# Reading the interface between a nanobody and a ParE toxin

A glycine, with no side chain to shield its backbone, sits in a loop beside a helical face of the target, toxin ParE1/3/4 from Hyphomicrobiales. The binder is a 112-residue nanobody that covers both loop and helices. All structures and binding effects here are computed estimates that only experiments could confirm.

Target sequence: MRHIRWSTAAEADFDEIITFIAAANHVAAEKIEQLIEDRVDRLRDFPNLGRIGKPENTRELLIIGTPYFAVYILDSDPLVLRILHGAQRWPPTDPE

Starting nanobody: EVQLVESGGGLVQAGGSLRLSCVASGITKPLIFMAWYRQPPGNERDWVATIVDDLAMYADSVKGRFTVSRDNAKNTLYLQMNSLEPEDTATYYCWDYEDDIWGQGTLVTVSS

Numbering runs sequentially along each chain, without an antibody scheme. Initially, binder Y37 and T50 hydrogen-bond to the backbone of that glycine, target G65. Each trial edits the best design so far, called the parent.

## Contacts across the binder's loops

What does F33H do in CDR1? It is predicted to weaken binding. Binder F33 lies against target K31, I32 and L35, and the histidine variant has no reliable pose. A smaller, more polar ring probably suits this greasy patch less well.

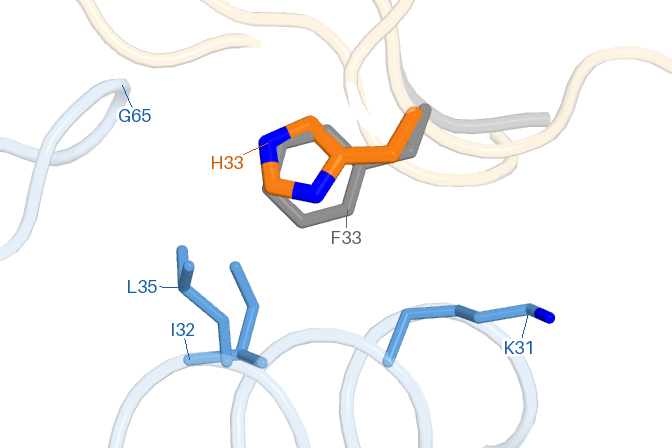
F33H is overlaid on the parent's pose near target K31, I32, L35 and G65, with the old side chain gray, the new one orange and target residues blue. The close-ups each come from a single predicted structure, whose polar contacts are dashed; the text counts only contacts that most of the models share.

How does M57R fare in CDR2? Predicted binding weakens. The methionine rests on target P67, whereas the arginine variant cannot be placed with confidence. A charged group may be unwelcome against proline's nonpolar ring.

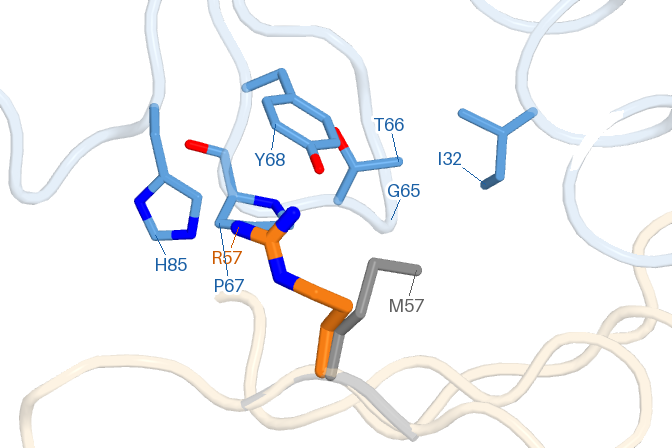
M57R is overlaid on the parent's pose near target I32, P67 and Y68.

What follows from D100E in CDR3? It is predicted to strengthen binding greatly and joins the parent. The aspartate has no lasting contact, but the glutamate forms salt bridges with target R39 and R42, the likely source of the gain. Binder W95 also replaces W47 against target G65.

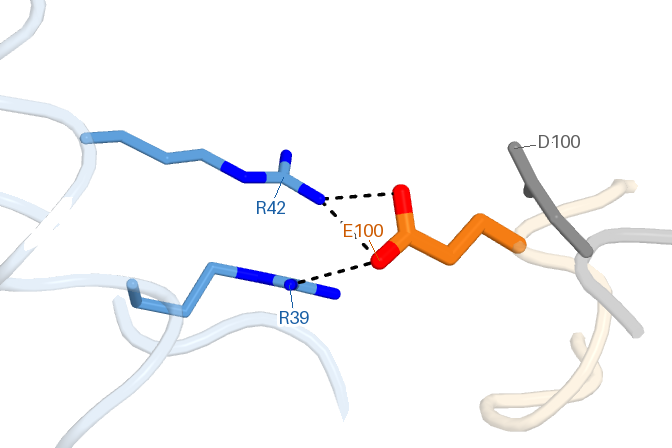
D100E is shown with target R39 and R42.

## Target N25 and the adjoining helices

What happens with D54W in CDR2? Modelled binding weakens sharply. The aspartate hydrogen-bonds to target N25, while tryptophan leaves no trustworthy pose. Its bulky ring may not fit this polar edge.

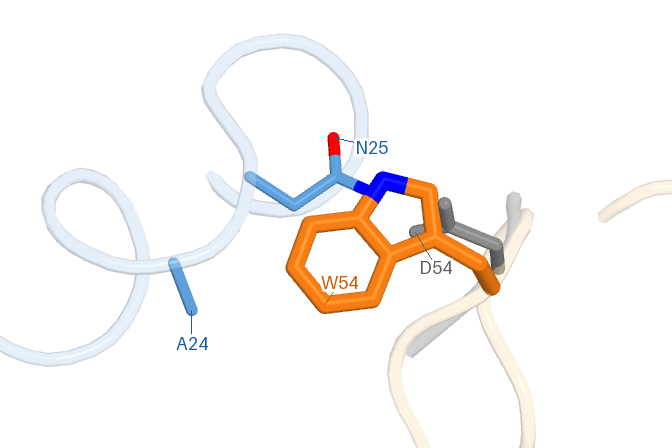
D54W is shown with target A24 and N25.

Next door, does L55I matter? It is predicted to weaken binding. Leucine touches target A28 and isoleucine adds N25, but the pose shifts. Binder D53 loses target V27 and binder W95 loses target I64 and G65, despite new contacts from binder W47 and M57. Branching close to the backbone may force this rearrangement.

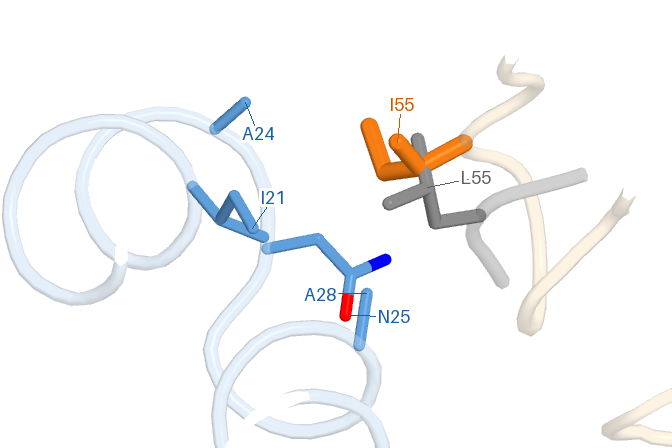
L55I is shown with target I21, A24, N25 and A28.

What about D53N, also in CDR2? Binding is expected to weaken greatly. Asparagine keeps the hydrogen bond to target N25 and the contact with V27, though it packs less against N25, and binder D54 loses its own bond there. The missing charge may matter, but these small contact changes do not readily explain the drop.

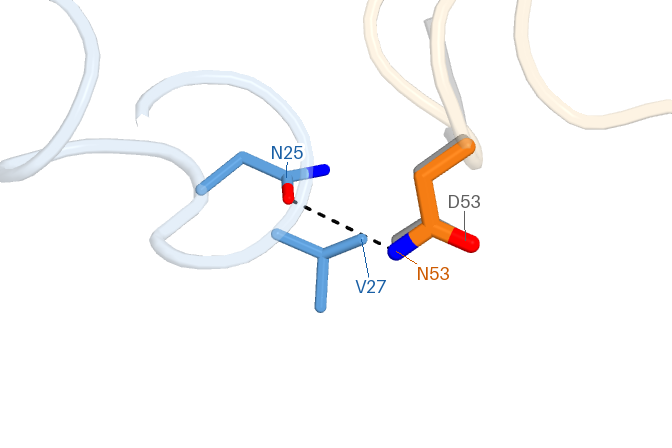
D53N is shown with target N25 and V27.

How does F33W compare with the parent? The prediction is much weaker binding. Phenylalanine fits against target K31, I32, L35 and G65, but the tryptophan variant finds no dependable pose. With histidine also disfavored, the site seems selective for both size and polarity.

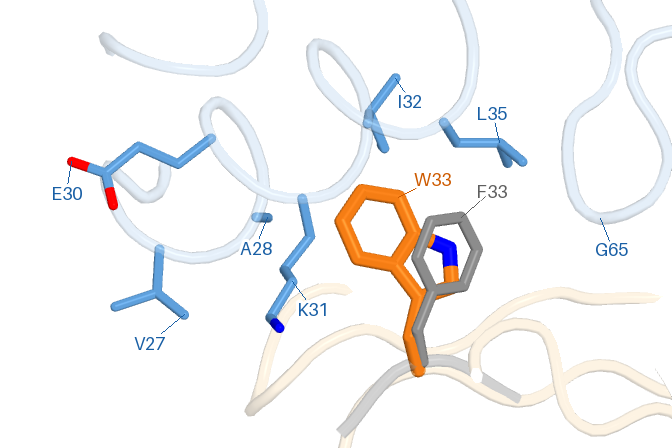
F33W is overlaid on the parent's pose near target K31, I32, L35 and G65.

What does L55F bring? It is predicted to strengthen binding and is carried forward. Where leucine reaches only target A28, phenylalanine also covers I21, A24 and N25. The small alanines plausibly leave room for a flat ring to bury more nonpolar surface.

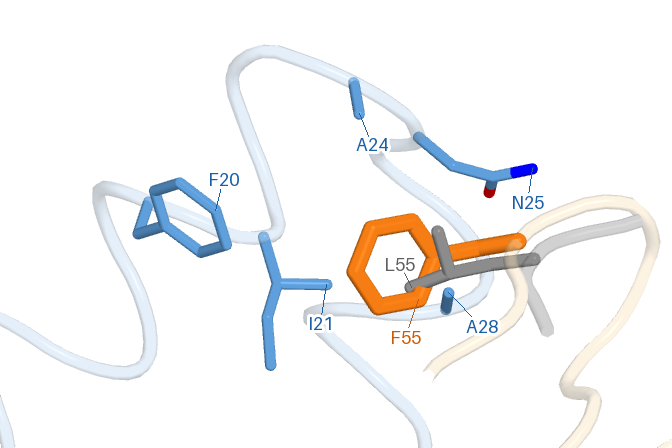
L55F is shown with target F20, I21, A24, N25 and A28.

## Target L35, the glycine loop and the polar rim

Where does Y97N, in CDR3, lead? Computed binding strengthens, so the parent now carries L55F/Y97N/D100E. Both side chains touch target L35, and binder W95 loses target G65. The contacts do not explain the gain, although a compact residue might fit more easily here.

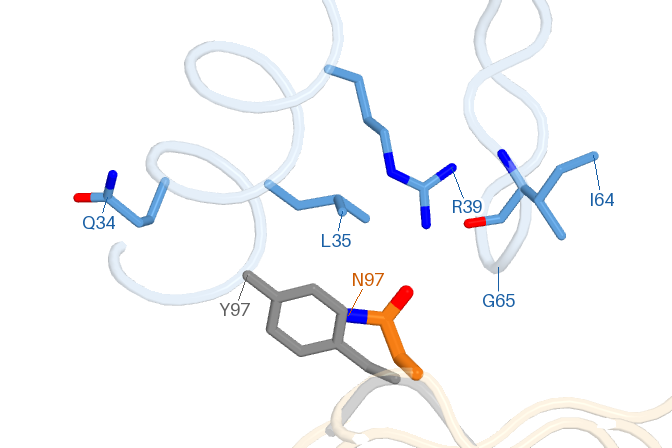
Y97N is shown with target Q34, L35, R39, I64 and G65.

Does D54N make a difference? Predicted binding hardly moves, and the parent stays. Asparagine preserves the hydrogen bond to target N25, suggesting that this position needs no negative charge.

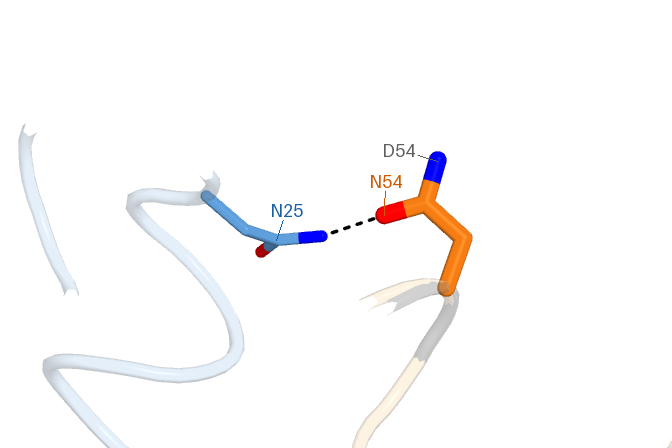
D54N is shown with target N25.

What is the effect of T50R in CDR2? It is predicted to weaken binding severely. Threonine hydrogen-bonds to the backbone of target G65, and the arginine variant has no credible pose. Such a close approach probably leaves no space for a long, charged side chain.

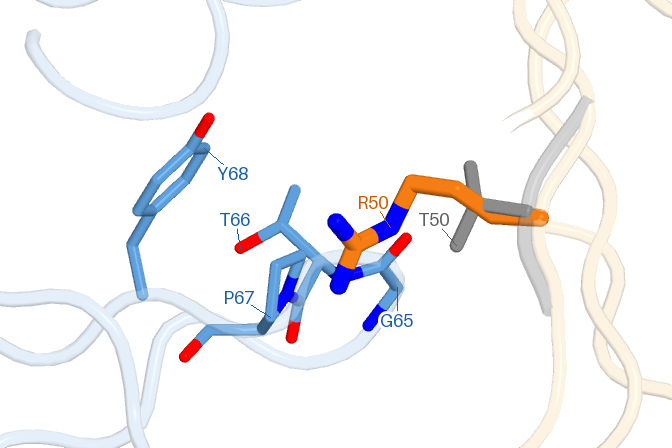
T50R is overlaid on the parent's pose near target G65, T66, P67 and Y68.

How about the binder's I32E, in CDR1? Modelled binding is about the same, and the edit is not kept. Packing against target K31 gives way to a salt bridge with it. The new attraction may only offset the lost packing and the cost of shedding water.

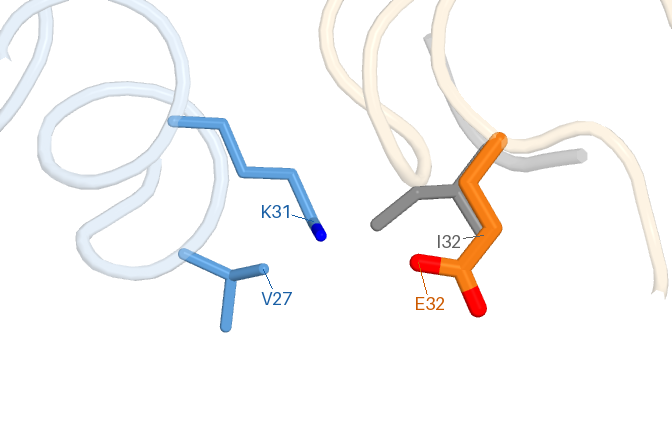
Binder I32E is shown with target V27 and K31.

What comes of N97M? A large weakening of binding is predicted. Methionine still touches target L35, but three binder–target contacts vanish: Y37 packing with G65, W95 with I64 and the E100 bridge to R39. Binder W47 gains target G65 and binder M57 gains target I32, apparently without compensating. The longer side chain may disturb its neighbors.

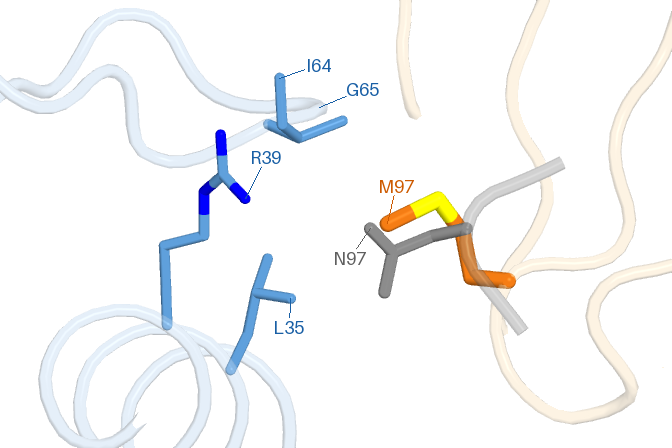
N97M is shown with target L35, R39, I64 and G65.

Does D54T change the picture? Expected binding is essentially level, so the parent stands. Threonine, like aspartate, hydrogen-bonds to target N25, and a small hydroxyl-bearing residue seems to serve equally well.

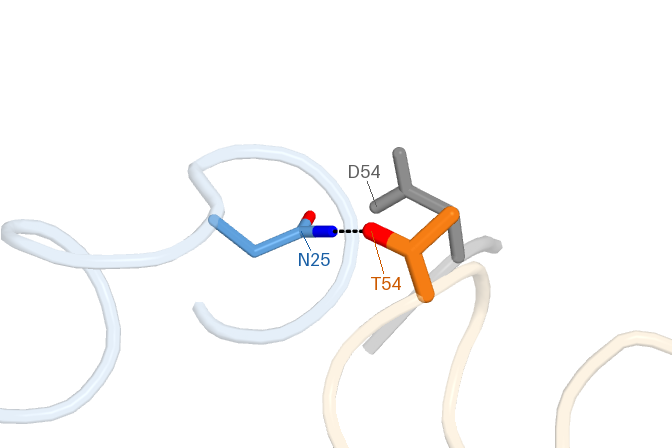
D54T is shown with target N25.

What results from M57V? It is predicted to weaken binding greatly. Methionine reaches target P67, while valine makes no persistent contact. Together with the arginine result, this suggests a need for both length and nonpolar character.

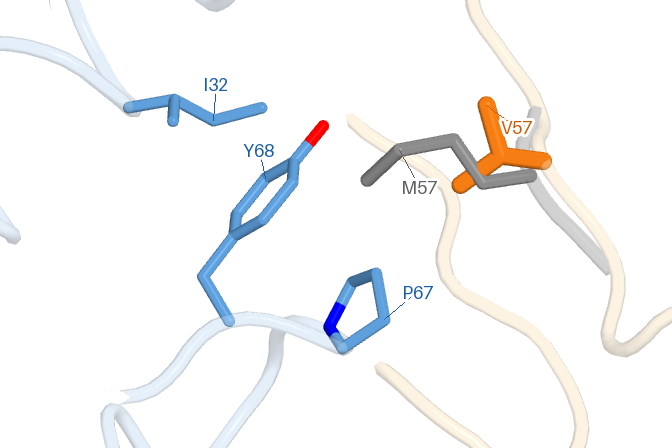
M57V is shown with target I32, P67 and Y68.

And D54E? Predicted binding is nearly unchanged, and the edit is left behind. Glutamate only grazes target N25, so the aspartate's hydrogen bond appears dispensable. That points to bulk as tryptophan's problem here.

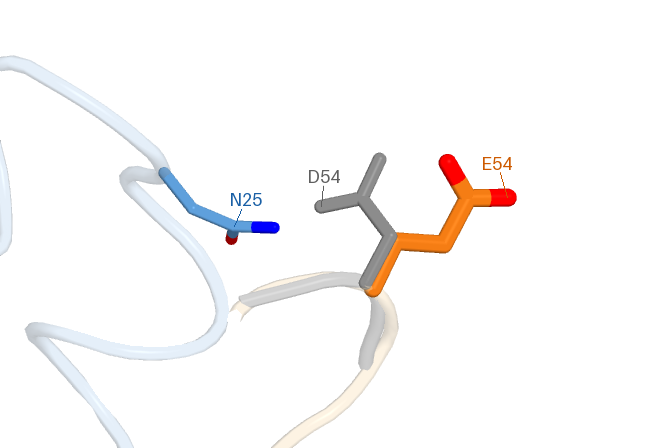
D54E is shown with target N25.

## The target's arginine pair and the I21 patch

What does E100M do? Binding is predicted to weaken. The salt bridges to target R39 and R42 disappear, leaving a glancing contact with R42. Methionine has similar reach but no charge, which supports an electrostatic role for this position.

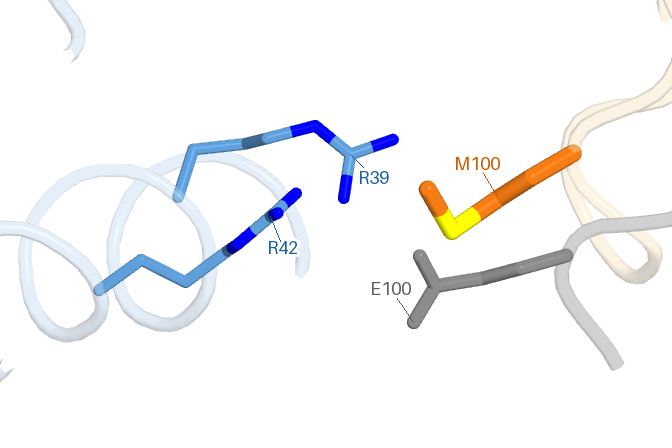
E100M is shown with target R39 and R42.

What of the reversal, E100D? Computed binding is about the same, and glutamate stays. Aspartate now bridges both target arginines. Binder W95 regains target G65, while binder Y37 and N97 stop packing against target G65 and L35, respectively. Length alone therefore cannot explain the earlier gain from D100E; the intervening edits may help the shorter acid reach.

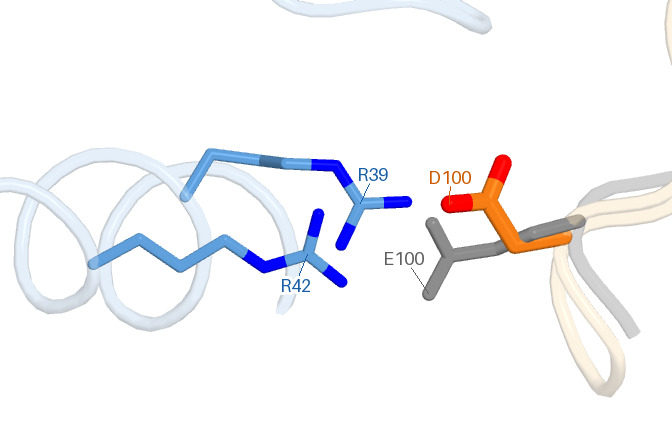
E100D is shown with target R39 and R42.

How does F55T turn out? It is predicted to weaken binding markedly. Threonine touches and hydrogen-bonds to target N25 but gives up I21, A24 and A28. New contacts from binder Y37 to target T66 and binder M57 to target Y68 do not make up the difference, suggesting that broad nonpolar coverage counts for more.

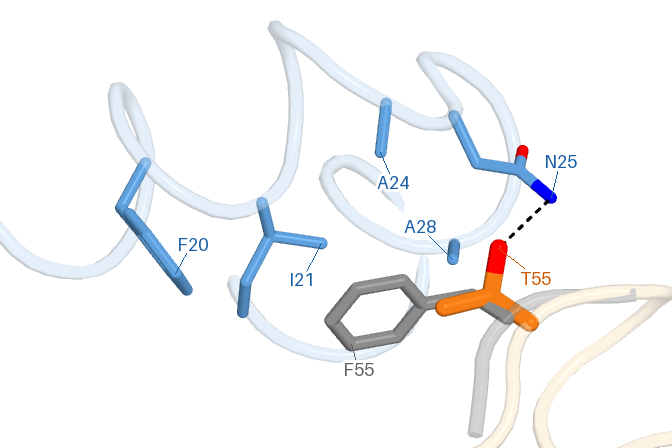
F55T is shown with target F20, I21, A24, N25 and A28.

## What this target wants

The best design carries L55F/Y97N/D100E and has a confidently modelled interface, with predicted binding far stronger than at the start.

Final nanobody: EVQLVESGGGLVQAGGSLRLSCVASGITKPLIFMAWYRQPPGNERDWVATIVDDFAMYADSVKGRFTVSRDNAKNTLYLQMNSLEPEDTATYYCWDNEDEIWGQGTLVTVSS

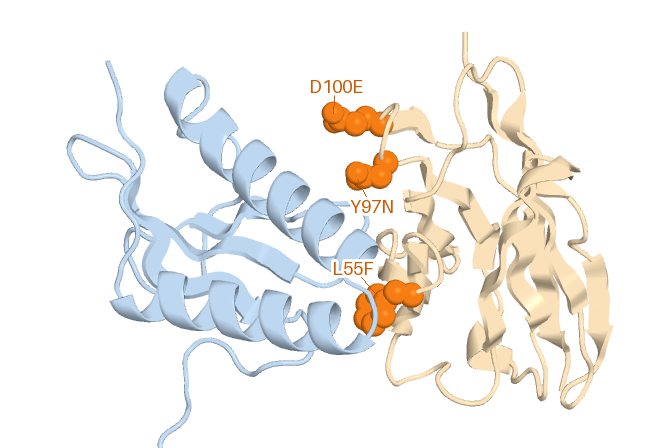
The whole final complex shows the target in pale blue, the binder in pale orange and the side chains that differ from the start as orange spheres.

On the helical face, the predictions favor binder F33 against target K31, I32 and L35, and binder F55 across target I21, A24, N25 and A28. They also favor aspartate at binder 53 by target N25, compact asparagine at binder 97 by target L35, and an acid at binder 100 that reaches target R39 and R42.

At the glycine loop, they favor small, hydrogen-bonding T50 against target G65 and long, nonpolar M57 against target P67. Binder Y37, W47, W95 and W102 also contact this loop but were not varied. Binder 54 accepts several polar residues, and binder 32 accepts isoleucine or glutamate.

In the binder, the predictions argue against tryptophan at 33 or 54, histidine at 33, arginine at 50 or 57, valine at 57, isoleucine or threonine at 55, methionine at 97, and removing the charge at 53 or 100.